# A minibinder against the putative isomerase YbhH

The starting design is a 63-residue minibinder directed at YbhH, a putative isomerase from Actinomycetes.

Target sequence: MQLRGHWYRGGTSKCWLFDAEDVALHAGSREQIRSLLADAFGAADPRQLDGVGGGTSTTSKAAVVRATPDGPADLDYLFAQVGIGNPTVELGSNCGNCATAIALYAVQSGIVTPQSGSTRVRMRNLNTGAVLSGTVATPAAASRRRAWPVFLAAGHWVFP

Starting binder: MRRRRRARISVEVLDGDGDNAVTVLSDLDRPGPSARETIEAIEREIERLYPDAAFRIEIVLTD

Folding the sequences together gives this model.
Amino acid sequence: MQLRGHWYRGGTSKCWLFDAEDVALHAGSREQIRSLLADAFGAADPRQLDGVGGGTSTTSKAAVVRATPDGPADLDYLFAQVGIGNPTVELGSNCGNCATAIALYAVQSGIVTPQSGSTRVRMRNLNTGAVLSGTVATPAAASRRRAWPVFLAAGHWVFP
Amino acid sequence: MRRRRRARISVEVLDGDGDNAVTVLSDLDRPGPSARETIEAIEREIERLYPDAAFRIEIVLTD
């Protein structure tokens, strides 16, 4: 398995985000999506050490995102609450705290083209059918990238 | 554990000035930090250097 995920933090919003096309390489049904996320988060371990989960509810949230350029919104997303110490993944919940993270992802990934000043992102929740709107500050259409120092000098860090 | 899992981790700061990419190989079967511990360490360092910035951490899990 090779799975790409994105951990976003913006203000109080934290969420793991997955592109639906990346998920579709491994999971063709909601039950298979549950199994994939349980494995990726290390859900069976109460500390989630064999995955990307943080061992808390706020670090065990996921959204699977798909662009819908001709749909009623800019994207669809499927929210998942991943188990901590059990392999259960719940798809019936809604989490409004993920909306900012999903909107940031939409702009960063090119699902929505940035507008001058701010960018509105419309997001359809597949769990509930609700359409949410988020606004992302975009004071410039393009920005320079900064170089980062190495964060972990002694661990398993490898420079690009 | 008998599972071999690798993680490549990249970081992007979202304050409009630019991005930074750091690639980390982490084998979750080996002695050393887990993917969780690595992500938490990166998050703490970003918060120290850029306390008000939004950020993205990309991970690629490979079994």
């Amino acid at each position: 398995m090779q799975l790409r995920g994105h951990w976003y933090r913006g203000g109080t919003s934290k969420c793991w985000l997955f592109d639906a096309e990346d998920v579709a390489l491994h999971a063709g049904s909601r039950e298979q999506i549950r199994s994939l996320l349980a494995d990726a988060f290390g859900a069976a371990d109460p500390r989630q050490l064999d995955g990307v989960g943080g061992g808390t509810s706020t670090t065990s949230k996921a959204a699977v995102v798909r662009a819908t350029p001709d749909g009623p919104a800019d994207l669809d997303y499927l929210f998942a609450q991943v188990g901590i110490g059990n392999p259960t993944v719940e798809l019936g919940s809604n989490c409004g705290n993920c909306a900012t993270a999903i909107a940031l992802y939409a702009v960063q990934s090119g699902i929505v083209t940035p507008q001058s000043g701010s960018t509105r992102v419309r997001m359809r929740n597949l769990n509930t059918g609700a359409v949410l709107s988020g606004t992302v500050a975009t004071p410039a259409a393009a920005s320079r990238r900064r170089a980062w120092p190495v964060f972990l000098a002694a661990g398993h860090w490898v420079f690009p | 554990m008998r599972r071999r899992r690798r993680a490549r981790i990249s970081v992007e700061v979202l304050d409009g000035d630019g991005d930074n990419a750091v690639t980390v190989l982490s084998d979750l079967d080996r002695p050393g930090p887990s993917a969780r511990e690595t992500i938490e360490a990166i998050e703490r360092e970003i918060e120290r250097l850029y306390p008000d910035a939004a950020f993205r951490i990309e991970i690629v899990l490979t079994d």

Nothing here is measured in a lab: the structures are predicted, and each effect is judged from the modelled interface.

The binder's third strand lies alongside the target's N-terminal strand. Binder Phe55, Ile57, Ile59 and Leu61 pair through their backbones with target Arg9, Trp7, Gly5 and Leu3, respectively. The binder's helix brings Glu43 and Glu47 against the target's Arg9 and Lys14, while hydrophobic binder side chains meet Trp16, Trp148 and Trp157 of the target. Near the binder's N-terminus, Arg3 and Arg5 form salt bridges with target Asp39.

Every mutation is in the binder, and each variant is built on and compared with the current lead, the best design so far.

## The loop after the first strand

Asp17Asn is expected to make little difference. In this loop, the aspartate forms a salt bridge with target Arg146, whereas the neutral asparagine hydrogen-bonds to the backbone of target Pro139. Binder Asp19 also loses its salt bridge with target Arg145, which suggests these loop charge pairs are dispensable. The starting design remains the lead.

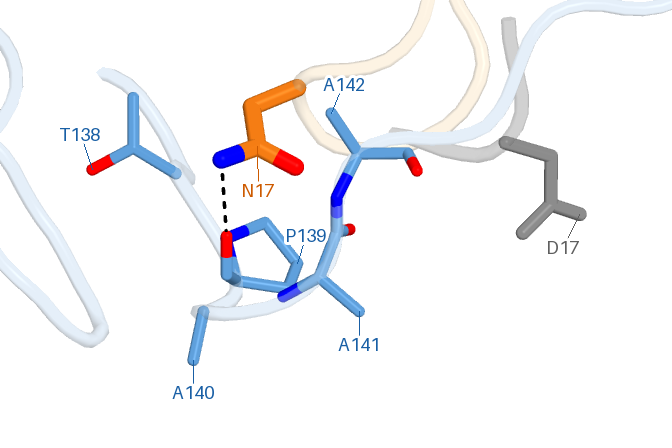
Asp17Asn near target Thr138 to Ala142, with the old binder laid onto the new pose, the old side chain gray, the new one orange and target residues blue. Here and below, any dashes link polar atoms that lie close in one sampled model; the text follows the consensus of the predictions, so the two can differ.

## The pairing strand

Ala54Ser/Ile59Arg is predicted to bind more weakly and is dropped. The model cannot place this variant reliably. In the lead, Ala54 only grazes the target from the loop before the third strand, while Ile59 rests against target Gly5, Trp16 and Val52. A long, charged arginine in that nonpolar site is the likelier problem, though the two mutations are not separated.

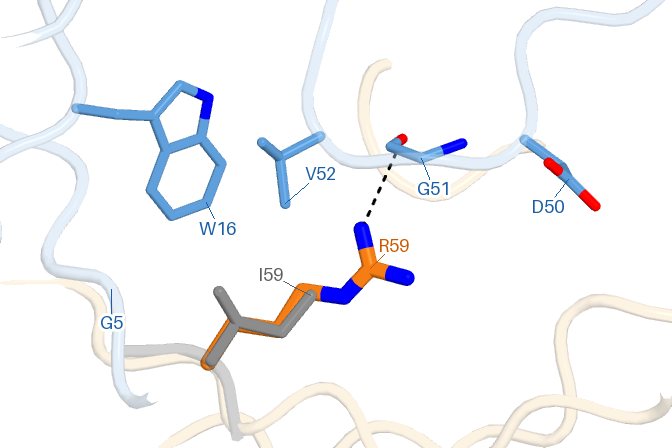
Ile59Arg with target Gly5, Trp16 and Asp50 to Val52.

Ile59Val is expected to help, and it becomes the current lead. Valine keeps the backbone pairing with target Gly5 and the contacts with Trp16 and Val52, giving up only the packing against Gly5. Along the helix, binder Glu43 gains a hydrogen bond to target Trp7, and binder Glu47 a salt bridge with target Lys14. Valine suits a strand and is one carbon smaller than isoleucine, so it may let the binder settle more comfortably.

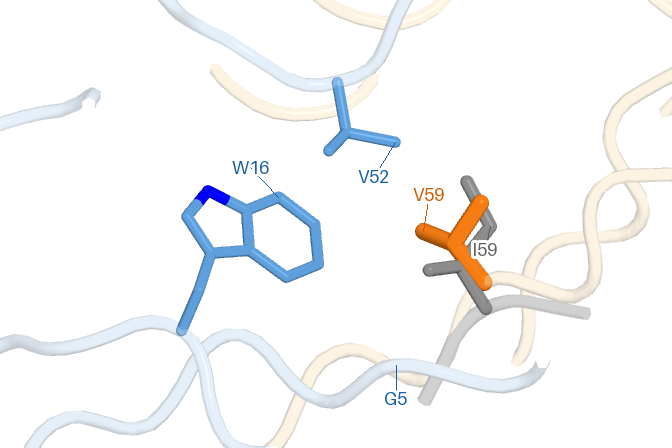
Ile59Val with target Gly5, Trp16 and Val52.

With Arg4His/Phe55Tyr, the binder is predicted to bind more tightly, and both mutations are carried forward. Position 4, in the N-terminal loop, makes no lasting contact as either residue. Tyr55 pairs with the backbone of target Arg9 and lies against that residue, just as phenylalanine does. Binder Arg36 actually loses hydrogen bonds to the backbone of target Arg47 and Gly54. The contacts do not explain the gain, and neither mutation can be credited alone.

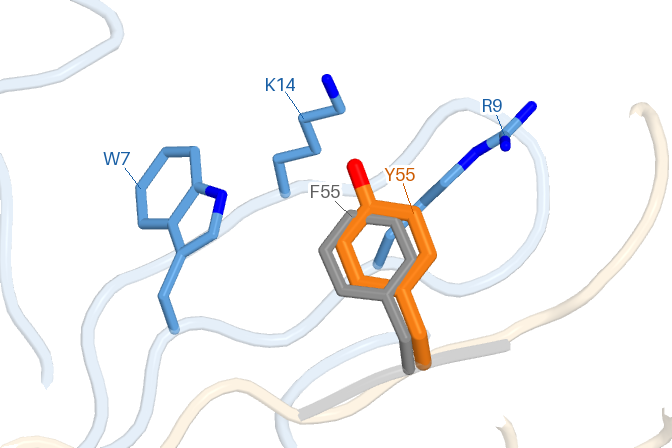
Phe55Tyr with target Trp7, Arg9 and Lys14.

Glu58Asn leaves predicted binding about where it was and is not kept. The glutamate, on the pairing strand, lies across target Arg4 and His6; the shorter asparagine hydrogen-bonds to His6 instead. Binder Arg56 loses contact with target His6, and binder Val59 with target Val52. The new polar bond may simply offset the lost packing.

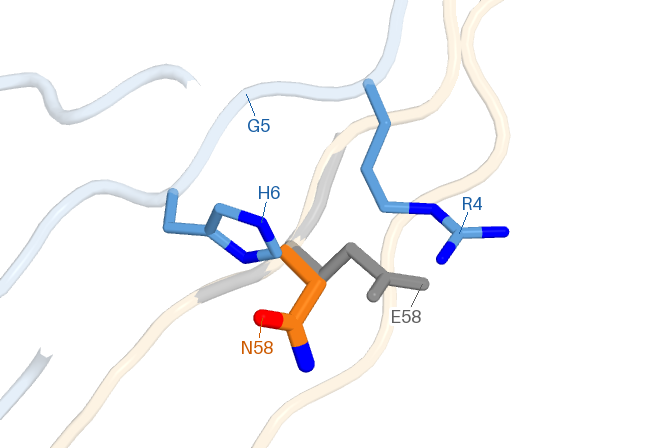
Glu58Asn with target Arg4, Gly5 and His6.

## The helix beside target Trp157

Thr38Val is expected neither to help nor to hurt, so the lead stands. Both side chains touch target Trp157 from the helix, and binder Leu14 loses its contact with target Leu104. Threonine and valine are nearly the same shape, and exchanging a hydroxyl for a methyl seems to matter little here.

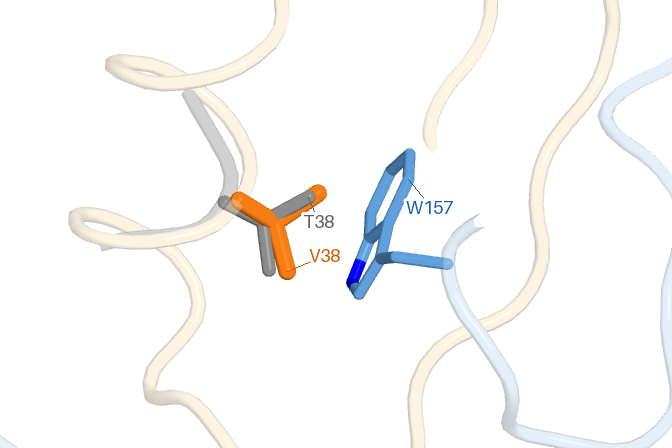
Thr38Val beside target Trp157.

For Ala41Val, the prediction is again essentially unchanged, and the mutation is left out. Alanine has no consistent target contact, whereas valine reaches target Trp157. Farther along the helix, binder Ile46 loses its contact with target Trp148, so the added bulk may trade one hydrophobic contact for another.

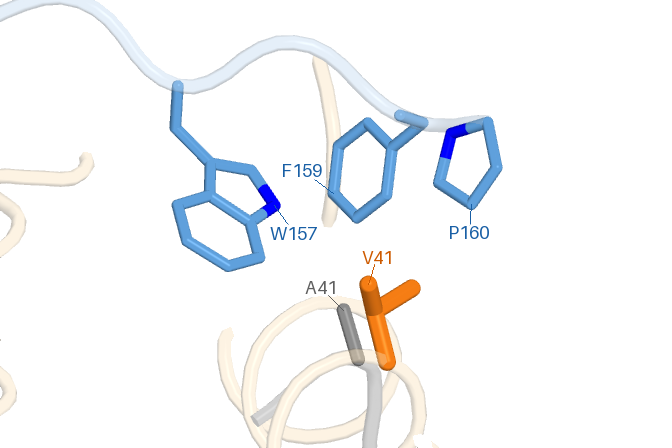
Ala41Val with target Trp157, Phe159 and Pro160.

## The strand end, the loops and the helix face

Pro33Arg/Leu61Pro is expected to hurt severely and is discarded. No dependable bound arrangement emerges. In the lead, loop residue Pro33 only brushes target Trp157, but Leu61 pairs with the backbone of target Leu3 and nestles against Ala40 and Val52. Proline lacks the backbone NH used in strand pairing and fits poorly in a sheet. That makes Leu61Pro the likelier cause, although Pro33Arg may contribute.

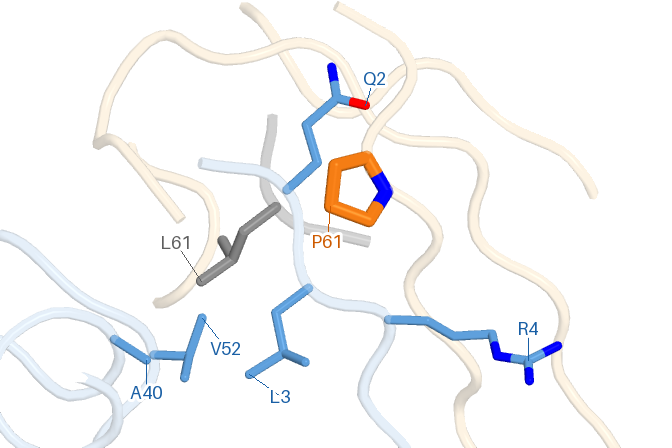
Leu61Pro with target Gln2, Leu3, Arg4, Ala40 and Val52.

Asn20Leu has no clear predicted effect and is not adopted. This loop position moves from target Trp148 to target Phe159, a reasonable partner for leucine. Binder Thr23 picks up target Phe151, but binder Arg36, Glu43 and Ile46 lose packing against target Gly53, Trp7 and Trp148, respectively. Contacts appear to be redistributed without net benefit.

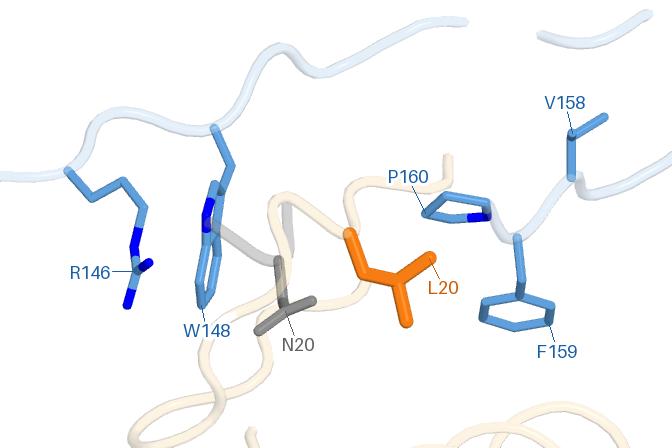
Asn20Leu with target Arg146, Trp148 and Val158 to Pro160.

Glu43Met is predicted to bind about as well as the current lead, which stays in place. On the helix, the glutamate touches and hydrogen-bonds to target Trp7 and forms a salt bridge with target Lys14. Methionine retains only the packing against Trp7, and binder Glu47 also loses its bridge to Lys14. New backbone hydrogen bonds, including one between binder Ala21 and target Trp148, may compensate. The charge at position 43 seems replaceable.

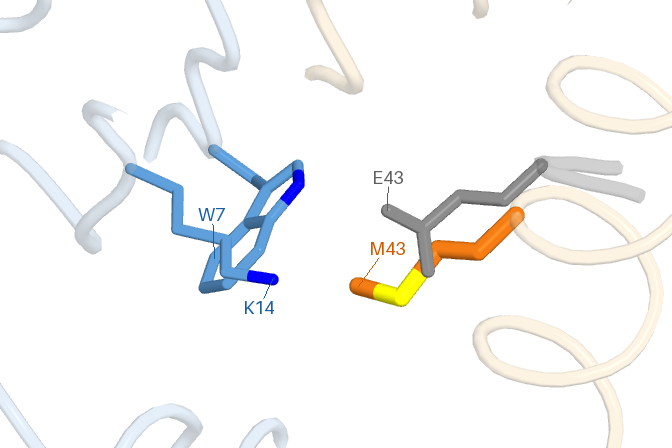
Glu43Met with target Trp7 and Lys14.

Asp17Ser/Leu61Asn is predicted to bind far more weakly and is set aside. The model finds no trustworthy placement for it. Asp17 has no stable target contact in the current lead, and asparagine was tolerated there earlier, so suspicion falls on position 61. Asparagine can still form backbone hydrogen bonds, but its polar amide is a poor substitute for leucine against target Ala40 and Val52. The side chain probably matters here, though neither mutation is tested alone.

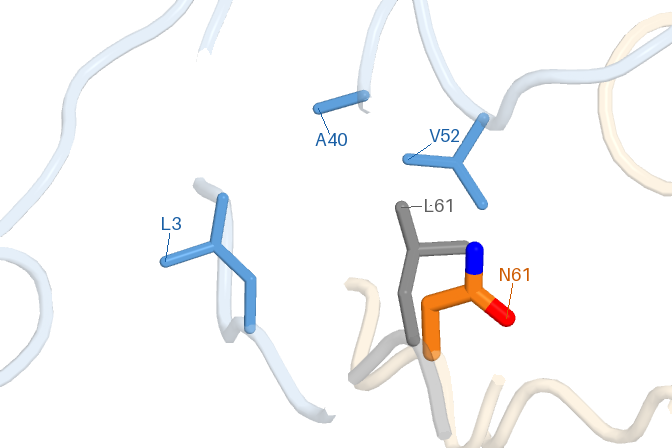
Leu61Asn with target Leu3, Ala40 and Val52.

Ala21Gly comes out level with the lead in predicted binding and is not retained. Alanine makes only glancing contact with target Arg145 and Arg146, while glycine forms backbone hydrogen bonds with target Arg146 and Trp148. Its flexibility may permit those bonds while also making the loop costlier to hold in place.

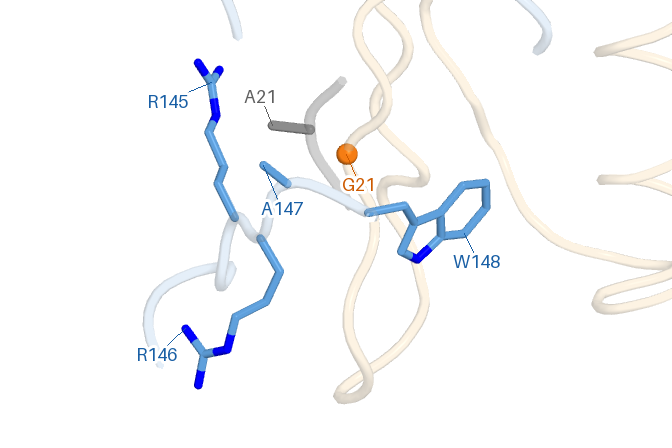
Ala21Gly with target Arg145 to Trp148.

Little change is expected from Arg36Lys, and the lead keeps its arginine. That helix residue lies against target Gly53 and Gly54. Lysine keeps the Gly54 contact and hydrogen-bonds to the backbone of target Arg47. Binder Glu37 gains contact with target Leu49, while binder Glu43 loses packing against target Trp7. Either long, positive side chain seems to suit this glycine-rich loop.

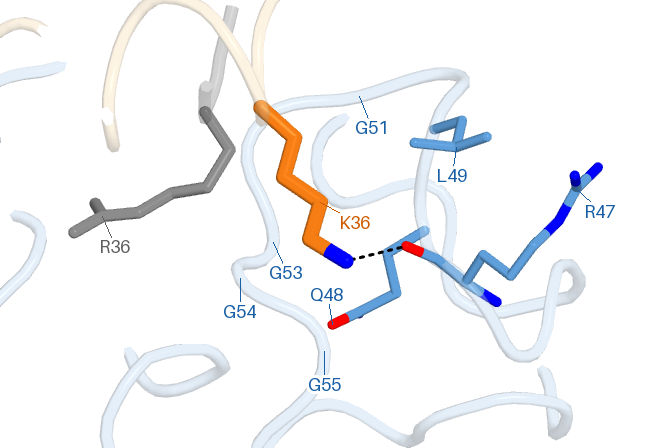
Arg36Lys with target Arg47 to Leu49, Gly51 and Gly53 to Gly55.

Asn20Asp/Pro33Trp is expected to hurt and is not carried forward. The binder shifts on the target, and position 20 leaves target Trp148 for Ala141 and Ala142. Despite its size, Trp33 finds no lasting partner where proline brushed target Trp157. Binder Leu28 gains contact with Trp157, but binder Arg5 loses its hydrogen bond to the backbone of target Asp50. The new charge, the loss of proline's rigidity, or both could be responsible.

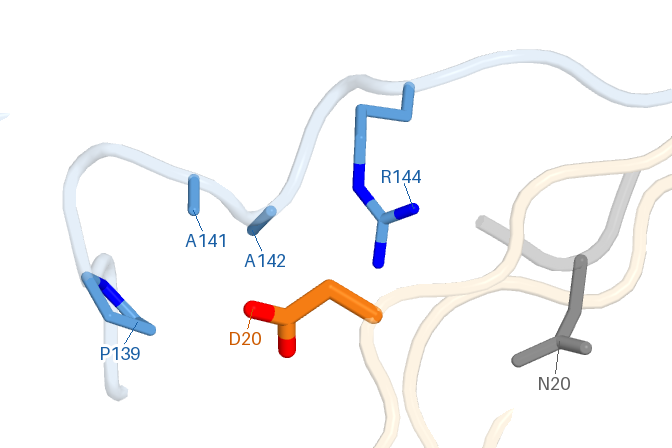
Asn20Asp with target Pro139, Ala141, Ala142 and Arg144, with the old binder laid onto the new pose.

## The loop between helix and pairing strand

Pro51Glu makes no appreciable difference to predicted binding, and proline stays. The proline's backbone hydrogen-bonds to target Arg9, whereas glutamate holds no steady contact. The binder shifts, and its Glu43 and Glu47 lose packing against target Trp7 and Arg9, respectively. The contacts do not explain why these losses cost so little.

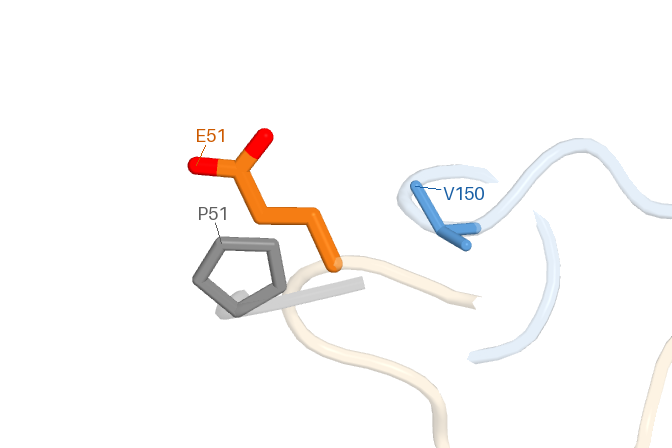
Pro51Glu near target Val150.

Ala54Asn is predicted to bind more tightly and becomes the current lead. Alanine only skims target Arg9, Gly10 and Leu104. Asparagine reaches far enough to hydrogen-bond to the backbone of target Gly11 and rest against Leu104, although binder Arg56 loses contact with target His6. The amide plausibly extends the interface just beyond the paired strands, where glycine leaves the target backbone accessible.

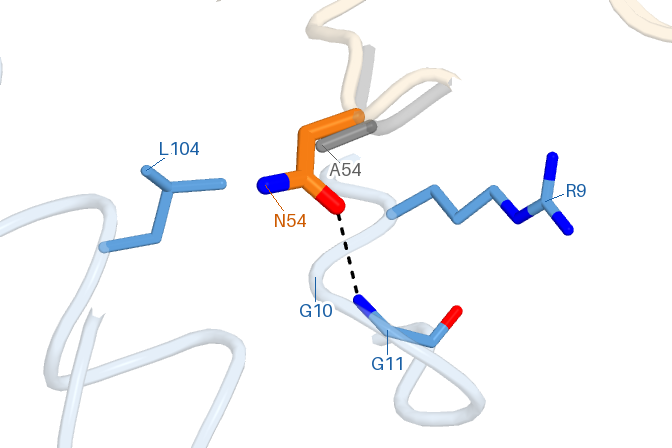
Ala54Asn with target Arg9, Gly10, Gly11 and Leu104.

## The first strand and its adjoining loop

Asp17Asn, now made in this lead, is again expected to have little effect and is not kept. The aspartate is only in marginal contact with target Arg146; asparagine touches target Ala142 and hydrogen-bonds to its backbone. Binder Tyr50 loses contact with target Arg146, and binder Arg56 its hydrogen bond to target Tyr8. The changing partners of position 17 suggest a loosely held loop.

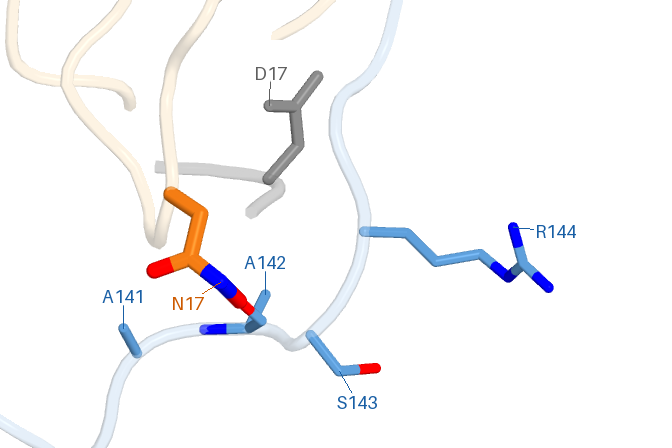
Asp17Asn with target Ala141 to Arg144, with the old binder laid onto the new pose.

Val11Ala is expected to help and is taken into the lead. Valine, on the first strand, presses against target Trp148, while alanine scarcely reaches it. A smaller side chain may leave the bulky ring more room among its other binder neighbors, but the contacts alone do not explain the improvement.

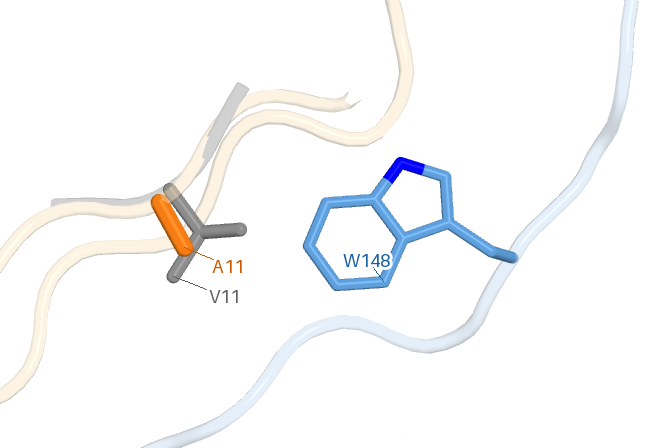
Val11Ala beside target Trp148.

## What the target wants from a binder

The best design carries Arg4His/Val11Ala/Ala54Asn/Phe55Tyr/Ile59Val. It is predicted to bind far more tightly than the starting design, with a confidently modelled interface.

Final binder: MRRHRRARISAEVLDGDGDNAVTVLSDLDRPGPSARETIEAIEREIERLYPDANYRIEVVLTD

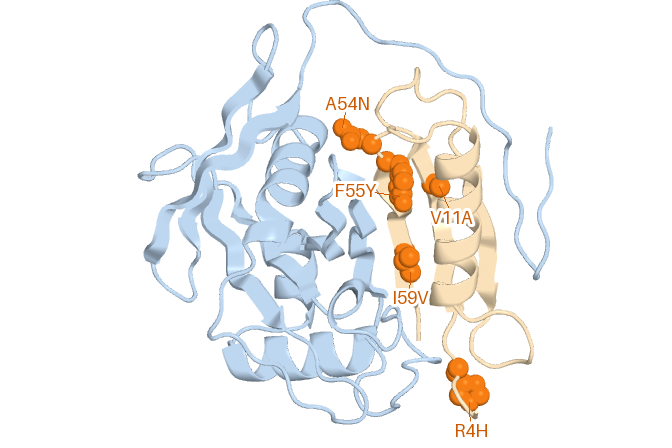
The whole final complex, with the target pale blue, the binder pale orange and side chains that differ from the start as orange spheres.

The predictions favor an intact binder strand paired with the target from Leu3 to Arg9, through binder positions 55, 57, 59 and 61. They favor compact, hydrophobic valine at 59, against target Trp16 and Val52, and retaining leucine at 61, against target Ala40 and Val52. At 54 they favor asparagine, which reaches the target's Gly11 backbone and Leu104. An aromatic residue fits at 55: in the final model, tyrosine lies against target Arg9 and hydrogen-bonds to Lys14, though its own benefit is not isolated.

Around target Trp148, the predictions favor small alanine at binder position 11, with binder Val13, Asn20, Val22 and Ile46 supplying contact. Binder Ile39 and Ile42 cover target Trp16 and Trp157, respectively. Binder Glu43 and Glu47 complement target Lys14, with Glu47 also bridging to Arg9, although methionine is tolerated at 43. Binder Arg3 and Arg5 complement target Asp39.

The predictions argue against arginine at 59, proline or asparagine at 61, and the combination of Asp20 with Trp33, with the caveat that all of these come from double mutants. Gaining a contact is not enough in itself: new ones at binder positions 17, 20, 21, 41 and 58 bring no predicted improvement.